The target is a transketolase-like TK C-terminal-containing protein from Gammaproteobacteria.

Target sequence (its residues appear without a chain prefix): GVERQDGPTALILSRQNLAQQERTAEQLANVARGGYVLKDCAGQPELIFIATGSEVELAVAAWDKLTAESVKARVVSMPSTDAFDKQDAAYRESVLPKAVTARVAVEAGIA

Starting antibody Fv, with heavy (HC) and light (LC) chains each numbered sequentially: VH: QVQLVQSGAEVKKPGASVKVSCKAFGYTFKFYYIHWVRQAPGQGLEWVGWISLYTGETNYAQKFQGRVTMTRDTSISTAYMELSRLRSDDTAVYYCARGDPVTAAADIWGQGTMVTVSS VL: DIQMTQSPSSVSASVGDRVTIACRASESVNILLNWYQQRPGKAPQLLIYAASYLESGVPSRFSGSGSGTDFTLTINSLQPEDFATYYCQQSFIGPYTFGGGTKLEIK

Computed backbone of the complex, before any changes:
């Protein structure tokens, strides 16, 4: 946030509101598409965590630890594989690039 | 300042091909998608497809599969749509439009390119 | 393909009126529904994205609502420049189909 000052404060808040509106709309659209990047790294990740529901927190924790060790990781939130599988190839590739084969599904089979 | 400028009108015979260009100004071209949308005279809007400017990957409406090719050249901020084996019912204004990769909202539109297909 | 049905196909109204345009999807598109205005002889312009979010620079008399299959565009206090054709478009699953349009004419 920017420090408040007399005069231009309403204009600054208006620009901040439009930016927040856009971020909120994109967050809702991400969920609607069924799978989306939740945490990322600069450049191409070395490893991708795929998580649903309550396992998202575990994936984010793992991401934090790997990032602290300078390992490039991504967390993909997957609330609906059905919706994600219906998305076009360009979108699916942006989220789960084929070049990144190191993928860990964080769900009931993973401790 | 942000705009998309399309190539000029084309008159073609049935069976020919047309390639329409769409040049972007005033923004970072490669982080968006480009929609292609057409409108026949007196008719509504019809989505043709889109191309990711970042990856080059495309998605075409089934109606145009096998006849349309969308490409881009990021070094000159230009997207292209080529439509082959033209028919008279391909007569339309063809628009390019910048699209957000998540919402797919088309927030900046080119001026349109009239393609007329007649014998 | 997801079919988009707009109603009415045309509407005649006066400056100052409130106009409501409906858009129905053949299956759920969640919130991924956009609205466009096209004035005669011009390219379309984005009005509303993600069902209810107003594009920058669009007057506040325009609003959108809905989710799933049923969506509405509302114009409060119609102005002379609002006489145009309006299109909805779903952007959930390709092809990103448009509605058939609603032509808004001056009475």
């Amino acid at each position: 946030g920017v420090e408040r000052q007399d005069g231009p404060t309403a204009l600054i808040l208006s620009r901040q509101n439009l930016a927040q509106q856009e971020r909120t709309a994109e967050q809702l659209a991400n969920v609607a598409r069924g799978g989306y990047v939740l945490k990322d790294c600069a450049g191409q990740p070395e490893l991708i965590f795929i998580a649903t529901g309550s396992e998202v927190e575990l994936a984010v924790a793992a991401w934090d630890k790997l990032t602290a060790e300078s390992v490039k990781a991504r967390v993909v939130s997957m609330p609906s594989t059905d919706a994600f599988d219906k998305q076009d190839a360009a979108y699916r590739e942006s989220v789960l690039p084929k070049a990144v084969t190191a993928r860990v599904a964080v769900e009931a089979g993973i401790a | 300042q942000v705009q998309l400028v399309q190539s000029g009108a084309e008159v073609k015979k049935p069976g020919a091909s047309v390639k329409v260009s769409c040049k972007a100004f005033g923004y970072t071209f490669k982080f968006y998608y480009i929609h292609w949308v057409r409108q026949a005279p007196g008719q509504g809007l019809e989505w043709v497809g889109w191309i990711s400017l970042y990856t080059g990957e495309t998605n075409y409406a089934q109606k145009f599969q096998g006849r349309v090719t969308m490409t881009r050249d990021t070094s000159i901020s230009t997207a292209y749509m080529e439509l082959s084996r033209l028919r008279s019912d391909d007569t339309a204004v063809y628009y390019c439009a910048r699209g957000d990769p998540v919402t797919a909202a088309a927030d900046i539109w080119g001026q349109g390119t009239m393609v007329t297909v007649s014998s | 393909d997801i079919q988009m049905t707009q109603s009415p196909s045309s509407v005649s109204a006066s400056v100052g009126d409130r106009v409501t345009i409906a858009c129905r999807a053949s299956e759920s598109v969640n919130i991924l529904l956009n609205w466009y205005q096209q004035r005669p002889g011009k390219a379309p312009q984005l009005l509303i994205y993600a069902a209810s979010y107003l594009e920058s620079g669009v007057p506040s008399r325009f609003s959108g609502s809905g989710s799933g299959t049923d969506f509405t565009l509302t114009i409060n206090s119609l102005q002379p420049e609002d006489f145009a054709t309006y299109y909805c478009q779903q952007s959930f699953i390709g092809p990103y189909t448009f509605g058939g349009g609603t032509k808004l004419e001056i009475k």

Nothing here comes from a binding experiment; every structure and effect is predicted.

The first variant combines HC Y33→D with LC Y49→D, I93→F and Y96→R. LC Y49, a framework residue, hydrogen-bonds to target Q21 and rests against A25. LC Y96 hydrogen-bonds to D88, LC I93 contacts K86, and HC Y33 grazes A90 and Y91. When these mutations are introduced, the predicted complex is weaker, so the starting design remains the reference, the best so far. LC D49 loses hold of the target helix. LC R96 forms a salt bridge with D88 but sits near R33, where repulsion may offset the gain.

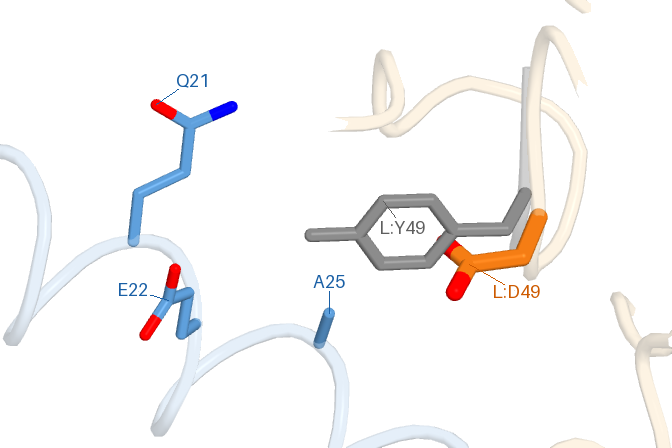
LC Y49→D beside Q21, E22 and A25, with the old side chain gray, the new one orange and target residues blue. These views use one predicted model apiece and draw its polar contacts as dashes; the text goes by what most predictions agree on, which may be fewer bonds.

Next come HC Y33→L and LC L32→N, Y53→R and S91→D. LC L32 covers A29, A32 and R33, LC Y53 lies along Q21, A25 and L28, and the LC S91 backbone hydrogen-bonds to R33. If this set is applied, predicted binding drops sharply. No reliable pose emerges, but putting polar groups against a largely nonpolar helix face is a plausible cost.

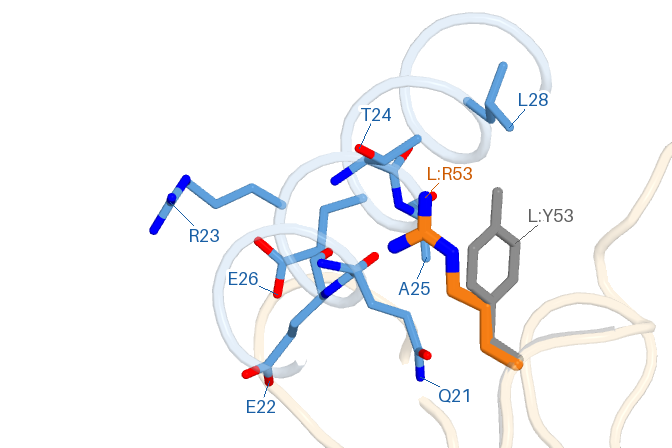
LC Y53→R, overlaid on the reference pose near target Q21, A25 and L28.

Another variant joins HC P101→S to LC Y49→H, A50→L and Y96→N. The two tyrosines bond to Q21 and D88, LC A50 skims A25, and HC P101 has no stable contact. For this binder, the combination is predicted to hinder binding. LC L50 now fits against A25 and A29, but both tyrosine hydrogen bonds disappear, as do backbone bonds to Q21 and Q87. The extra packing apparently cannot repay those losses.

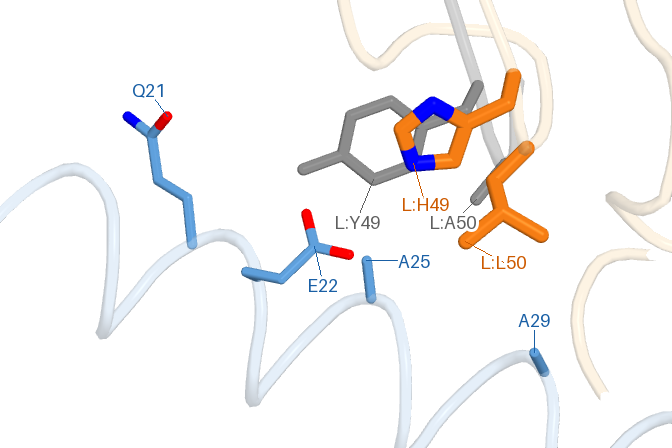
LC Y49→H and A50→L with target Q21, E22, A25 and A29.

Now take HC D100→L and LC G94→P. HC D100, in CDR-H3, sits near the acidic E22 and E26, while LC G94, in CDR-L3, makes no lasting contact. With this pair, the modelled complex is tighter, and the variant becomes the reference. HC L100 has no regular partner but removes a negative charge from an acidic neighborhood. LC P94 settles against D88, and LC I93 also reaches Q87. Less repulsion and a stiffer loop could both contribute.

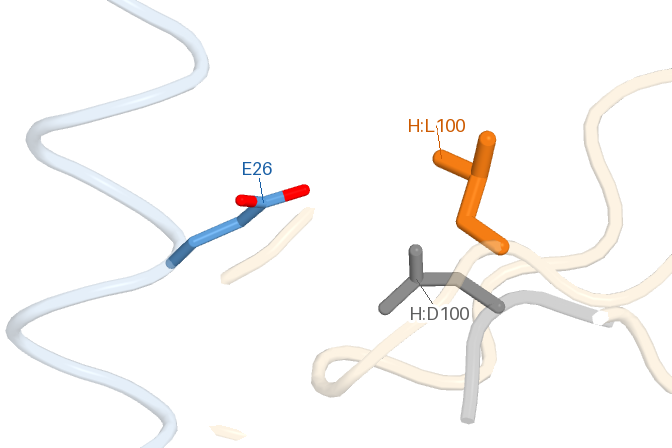
HC D100→L near target E26.

On that background come LC Y53→I, S91→E, I93→Y and P94→H. LC Y53 spans Q21, T24, A25 and L28, and the three CDR-L3 residues between them meet R33, K86, Q87 and D88. If these go in, binding is expected to fall steeply. The binder's placement becomes uncertain; losing both the broad tyrosine ring and the proline's rigidity may be responsible.

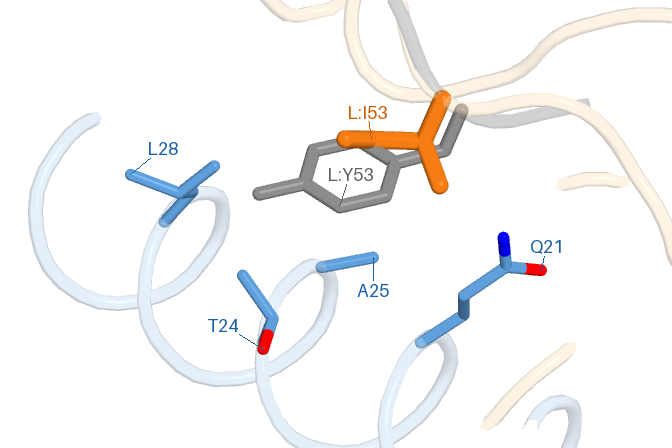
LC Y53→I with target Q21, T24, A25 and L28.

The following variant carries LC N30→W, L32→V, Y53→T and L54→M. All four positions face the target's helical stretch, from LC N30 against A32 to the LC L54 backbone bond with Q21. These mutations greatly hinder predicted binding. There is no trustworthy structure to inspect, though the short, branched valine and threonine may leave gaps against the helix.

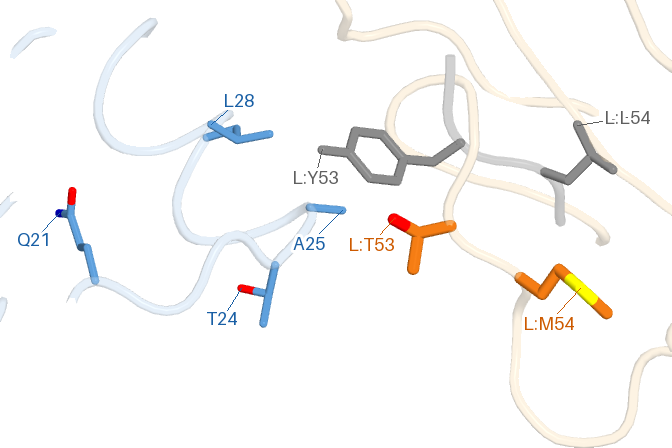
LC Y53→T and L54→M with target Q21, T24, A25 and L28.

LC N30→D, L32→I, Y49→R and L54→F alter the same strip, where the first two positions touch A32 and the others bond to Q21. When they are introduced, the computed complex is far weaker, with no dependable pose. Isoleucine is as greasy as leucine but branches earlier, so shape could matter, as could the two new charges.

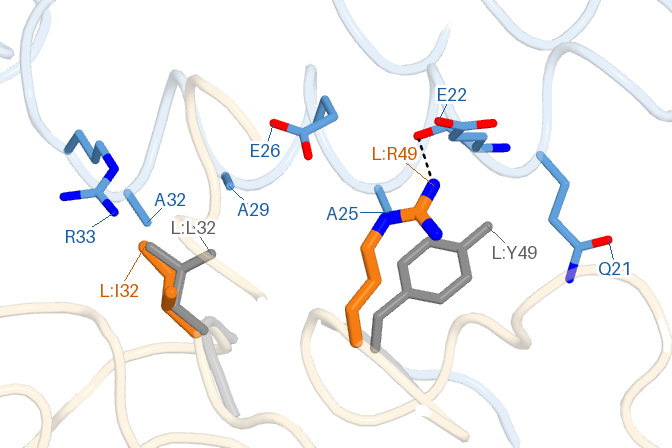
LC Y49→R and L32→I with target residues including Q21, A25, A29, A32 and R33.

Next are HC Y33→P and Y54→N with LC N30→S and I93→T. Neither HC tyrosine consistently touches the target; LC N30 meets A32, and LC I93 meets K86 and Q87. If these are applied, predicted binding goes up, and all four pass into the reference. LC S30 keeps the A32 contact, while LC T93 still leans on K86 and adds a hydrogen bond to its backbone. HC W50 also picks up a bond to D88, and the HC T103 backbone one to R33. Threonine's ability to both pack and bond is an appealing explanation, though it is not tested alone.

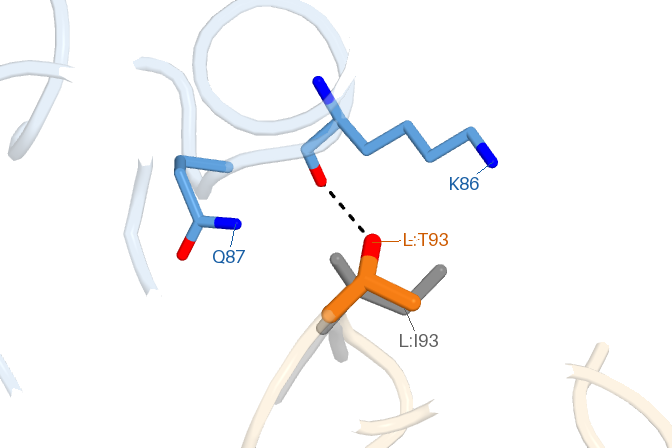
LC I93→T beside target K86 and Q87.

A heavy-chain set follows: HC W50→N, E57→D, P101→G and A104→G. In CDR-H2, HC W50 bonds to and presses against D88, and HC E57 touches A90. The CDR-H3 pair contributes only a graze of R33. This set helps modelled binding and becomes the reference. The shortened CDR-H2 side chains hardly reach the target, and HC N59 and T103 lose their hydrogen bonds. In exchange, HC V102 packs against R33 and LC Y96 bonds to D88. That trade does not clearly explain the gain; perhaps the glycines let CDR-H3 settle better.

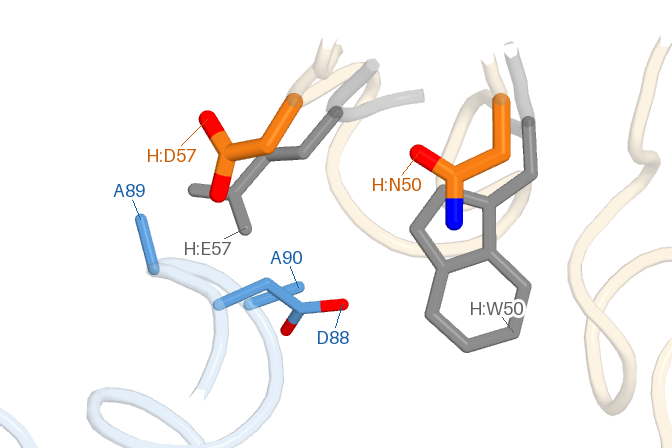
HC E57→D and W50→N near target D88, A89 and A90.

Then come LC S30→G and F92→R. LC S30 touches A32, while LC F92 lies against A83 and K86 and bonds through its backbone to R33 and Q87. With both mutations, the predicted complex is much weaker and its geometry unresolved. An arginine near the positive R33 and K86 probably meets repulsion where the ring used to pack.

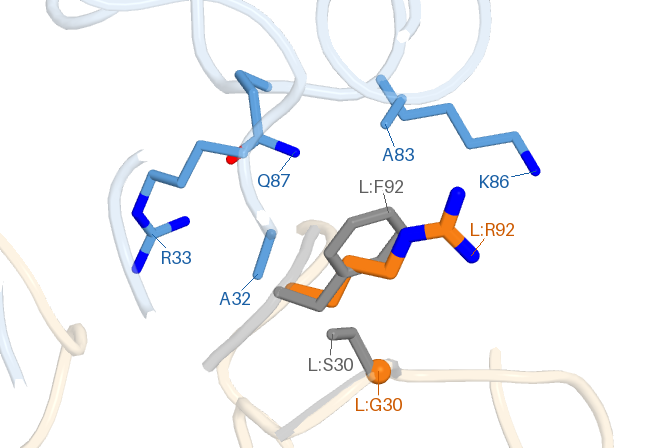
LC F92→R and S30→G, overlaid on the reference pose with target A32, R33, A83, K86 and Q87.

HC V102→T arrives with LC I31→L, Y49→I and F92→E. HC V102 nestles against target A29, N30 and R33, LC I31 touches L28, and the two aromatics meet the Q21 and K86 regions. If this set is applied, computed binding plunges. With no credible pose, the cause is unclear, but removing two contacting rings and making the valine site polar could each hurt.

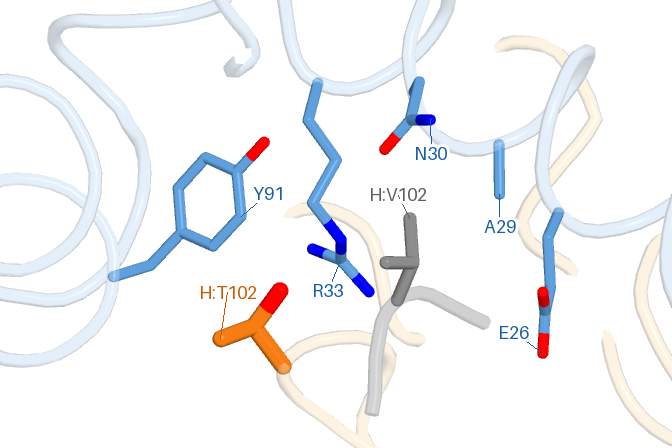
HC V102→T, overlaid on the reference pose with target E26, A29, N30, R33 and Y91.

Another variant has HC K30→T and G104→A with LC S91→T and T93→I. HC K30 has no steady partner, HC G104 brushes R33, and LC S91 and T93 bond to R33 and K86 respectively. Together they are predicted to hinder binding. LC T91 keeps its backbone bond, but LC I93 lacks the hydroxyl for bonding to K86. That lysine also loses its salt bridge with LC E27 and its contact with LC F92, suggesting that threonine at LC 93 helps organize this corner.

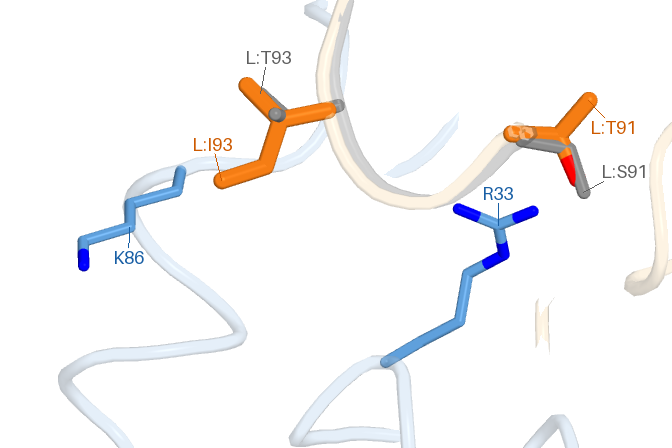
LC T93→I and S91→T with target R33 and K86.

The next variant pairs HC S52→K with LC S56→A, F92→I and Y96→E. The two serines only skim A90 and L18 respectively, while LC F92 lies against A83 and K86, and LC Y96 bonds to D88. When these mutations are introduced, the predicted complex is far weaker. Its arrangement is too uncertain to read contacts from, but glutamate beside the acidic D88 would probably be repelled, and isoleucine may be a poor substitute for a flat ring.

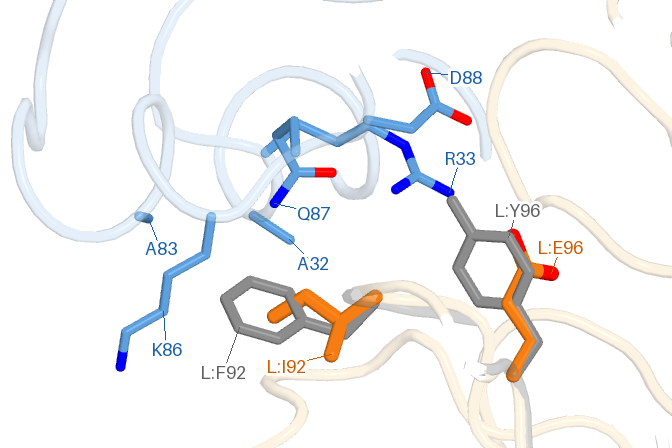
LC F92→I and Y96→E, overlaid on the reference pose with target A32, R33, A83, K86, Q87 and D88.

Now consider HC V102→I with LC Y49→L, L54→Q and T93→Q. The valine contacts target A29, N30 and R33, LC Y49 and L54 hold Q21, and LC T93 holds K86. If these are applied, modelled binding goes down. Both Q21 bonds and the bond to the K86 backbone vanish, and HC I102 stops packing against R33, though its backbone bond survives. The losses probably outweigh a new contact between LC Y53 and T24.

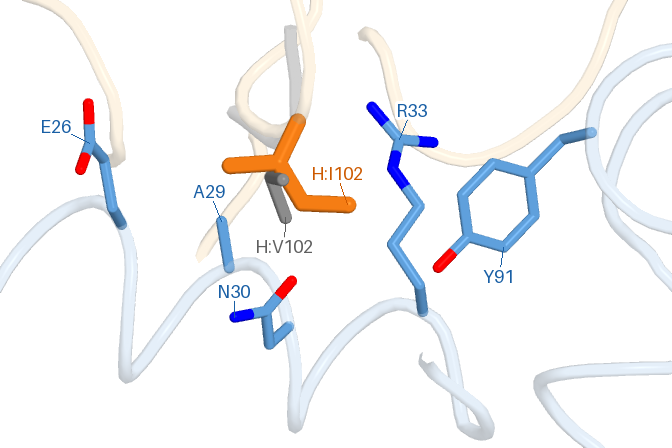
HC V102→I with target E26, A29, N30, R33 and Y91.

LC L54→Q returns, this time with LC F92→Y. Both old residues bond through their backbones, the leucine to Q21 and the phenylalanine to R33 and Q87. For this binder, the pair is predicted to be roughly binding-neutral, and the reference stays. LC Y92 keeps both bonds and the packing against A83 and K86, which suggests that either ring will serve. LC Q54 lets go of Q21, so that particular bond may be dispensable.

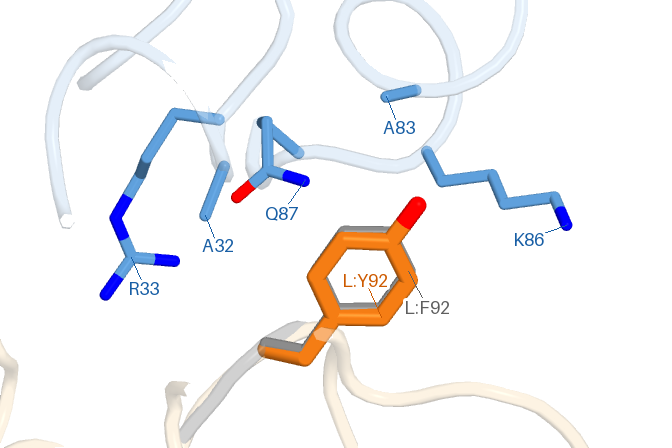
LC F92→Y with target A32, R33, A83, K86 and Q87.

Another pair is LC Y53→R and S91→T. The tyrosine lies across Q21, A25 and L28, and the serine's backbone bonds to R33. When they are introduced, the computed complex is weaker. LC T91 retains its bond and LC I31 gains contact with A29, but LC R53 reaches only Q21 and A25. The Q21 bonds from LC Y49 and L54 disappear, as does the salt bridge between LC E27 and K86. A flexible, charged side chain probably covers this helix face less well than a ring, though the threonine may share the blame.

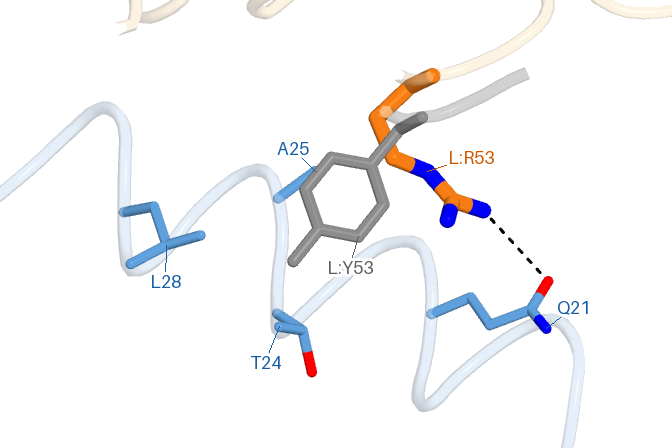
LC Y53→R with target Q21, T24, A25 and L28.

HC G104→R comes with LC I31→M, Y49→F and T93→D. HC G104 brushes R33, LC I31 touches L28, and LC Y49 and T93 bond to Q21 and the K86 backbone respectively. If this set is applied, binding is expected to drop a long way. No convincing pose forms, but a bulky positive group beside R33 is a likely liability, and phenylalanine lacks the hydroxyl for bonding to Q21.

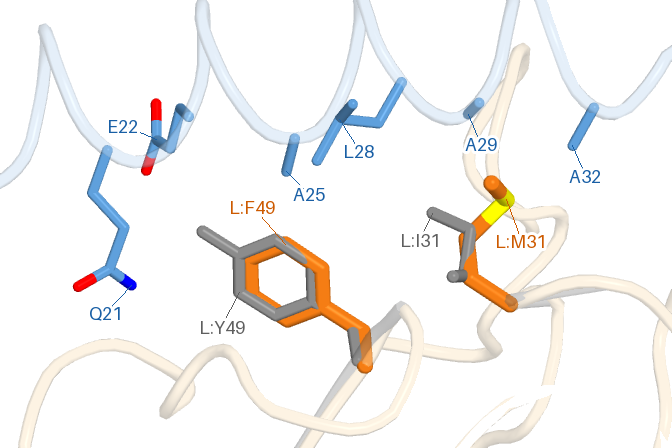
LC I31→M and Y49→F, overlaid on the reference pose with target Q21, E22, A25, L28, A29 and A32.

The best design overall carries HC Y33→P, W50→N, Y54→N, E57→D, D100→L, P101→G and A104→G, together with LC N30→S, I93→T and G94→P. It is predicted to bind far better than the starting antibody, with a confidently modelled interface.

Final sequence: VH: QVQLVQSGAEVKKPGASVKVSCKAFGYTFKFYPIHWVRQAPGQGLEWVGNISLNTGDTNYAQKFQGRVTMTRDTSISTAYMELSRLRSDDTAVYYCARGLGVTGAADIWGQGTMVTVSS VL: DIQMTQSPSSVSASVGDRVTIACRASESVSILLNWYQQRPGKAPQLLIYAASYLESGVPSRFSGSGSGTDFTLTINSLQPEDFATYYCQQSFTPPYTFGGGTKLEIK

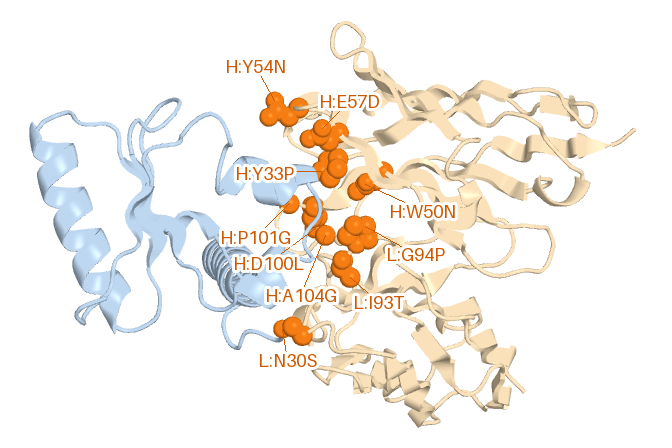
The whole final complex, with the target pale blue, the binder pale orange and side chains that differ from the start as orange spheres.

The predictions favor a binder whose light chain does most of the gripping. Along the target's helical stretch from Q21 to R33, they favor tyrosines at LC 49 and 53 and closely fitted nonpolar side chains: isoleucine at LC 31, leucine at LC 32 and valine at HC 102. Target R33 is a hub, held by backbone bonds from HC V102, LC S91 and LC F92. Around K86 to D88, the preferred set is an aromatic ring at LC 92, threonine at LC 93, proline at LC 94 and tyrosine at LC 96, with LC E27 supplying a salt bridge.

The predictions disfavor acidic side chains near E22, E26 or D88, positive ones near R33, and trading the light chain's contacting rings for smaller or charged groups. Since every variant changes several residues at once, these preferences are firmer as a pattern than at any single position.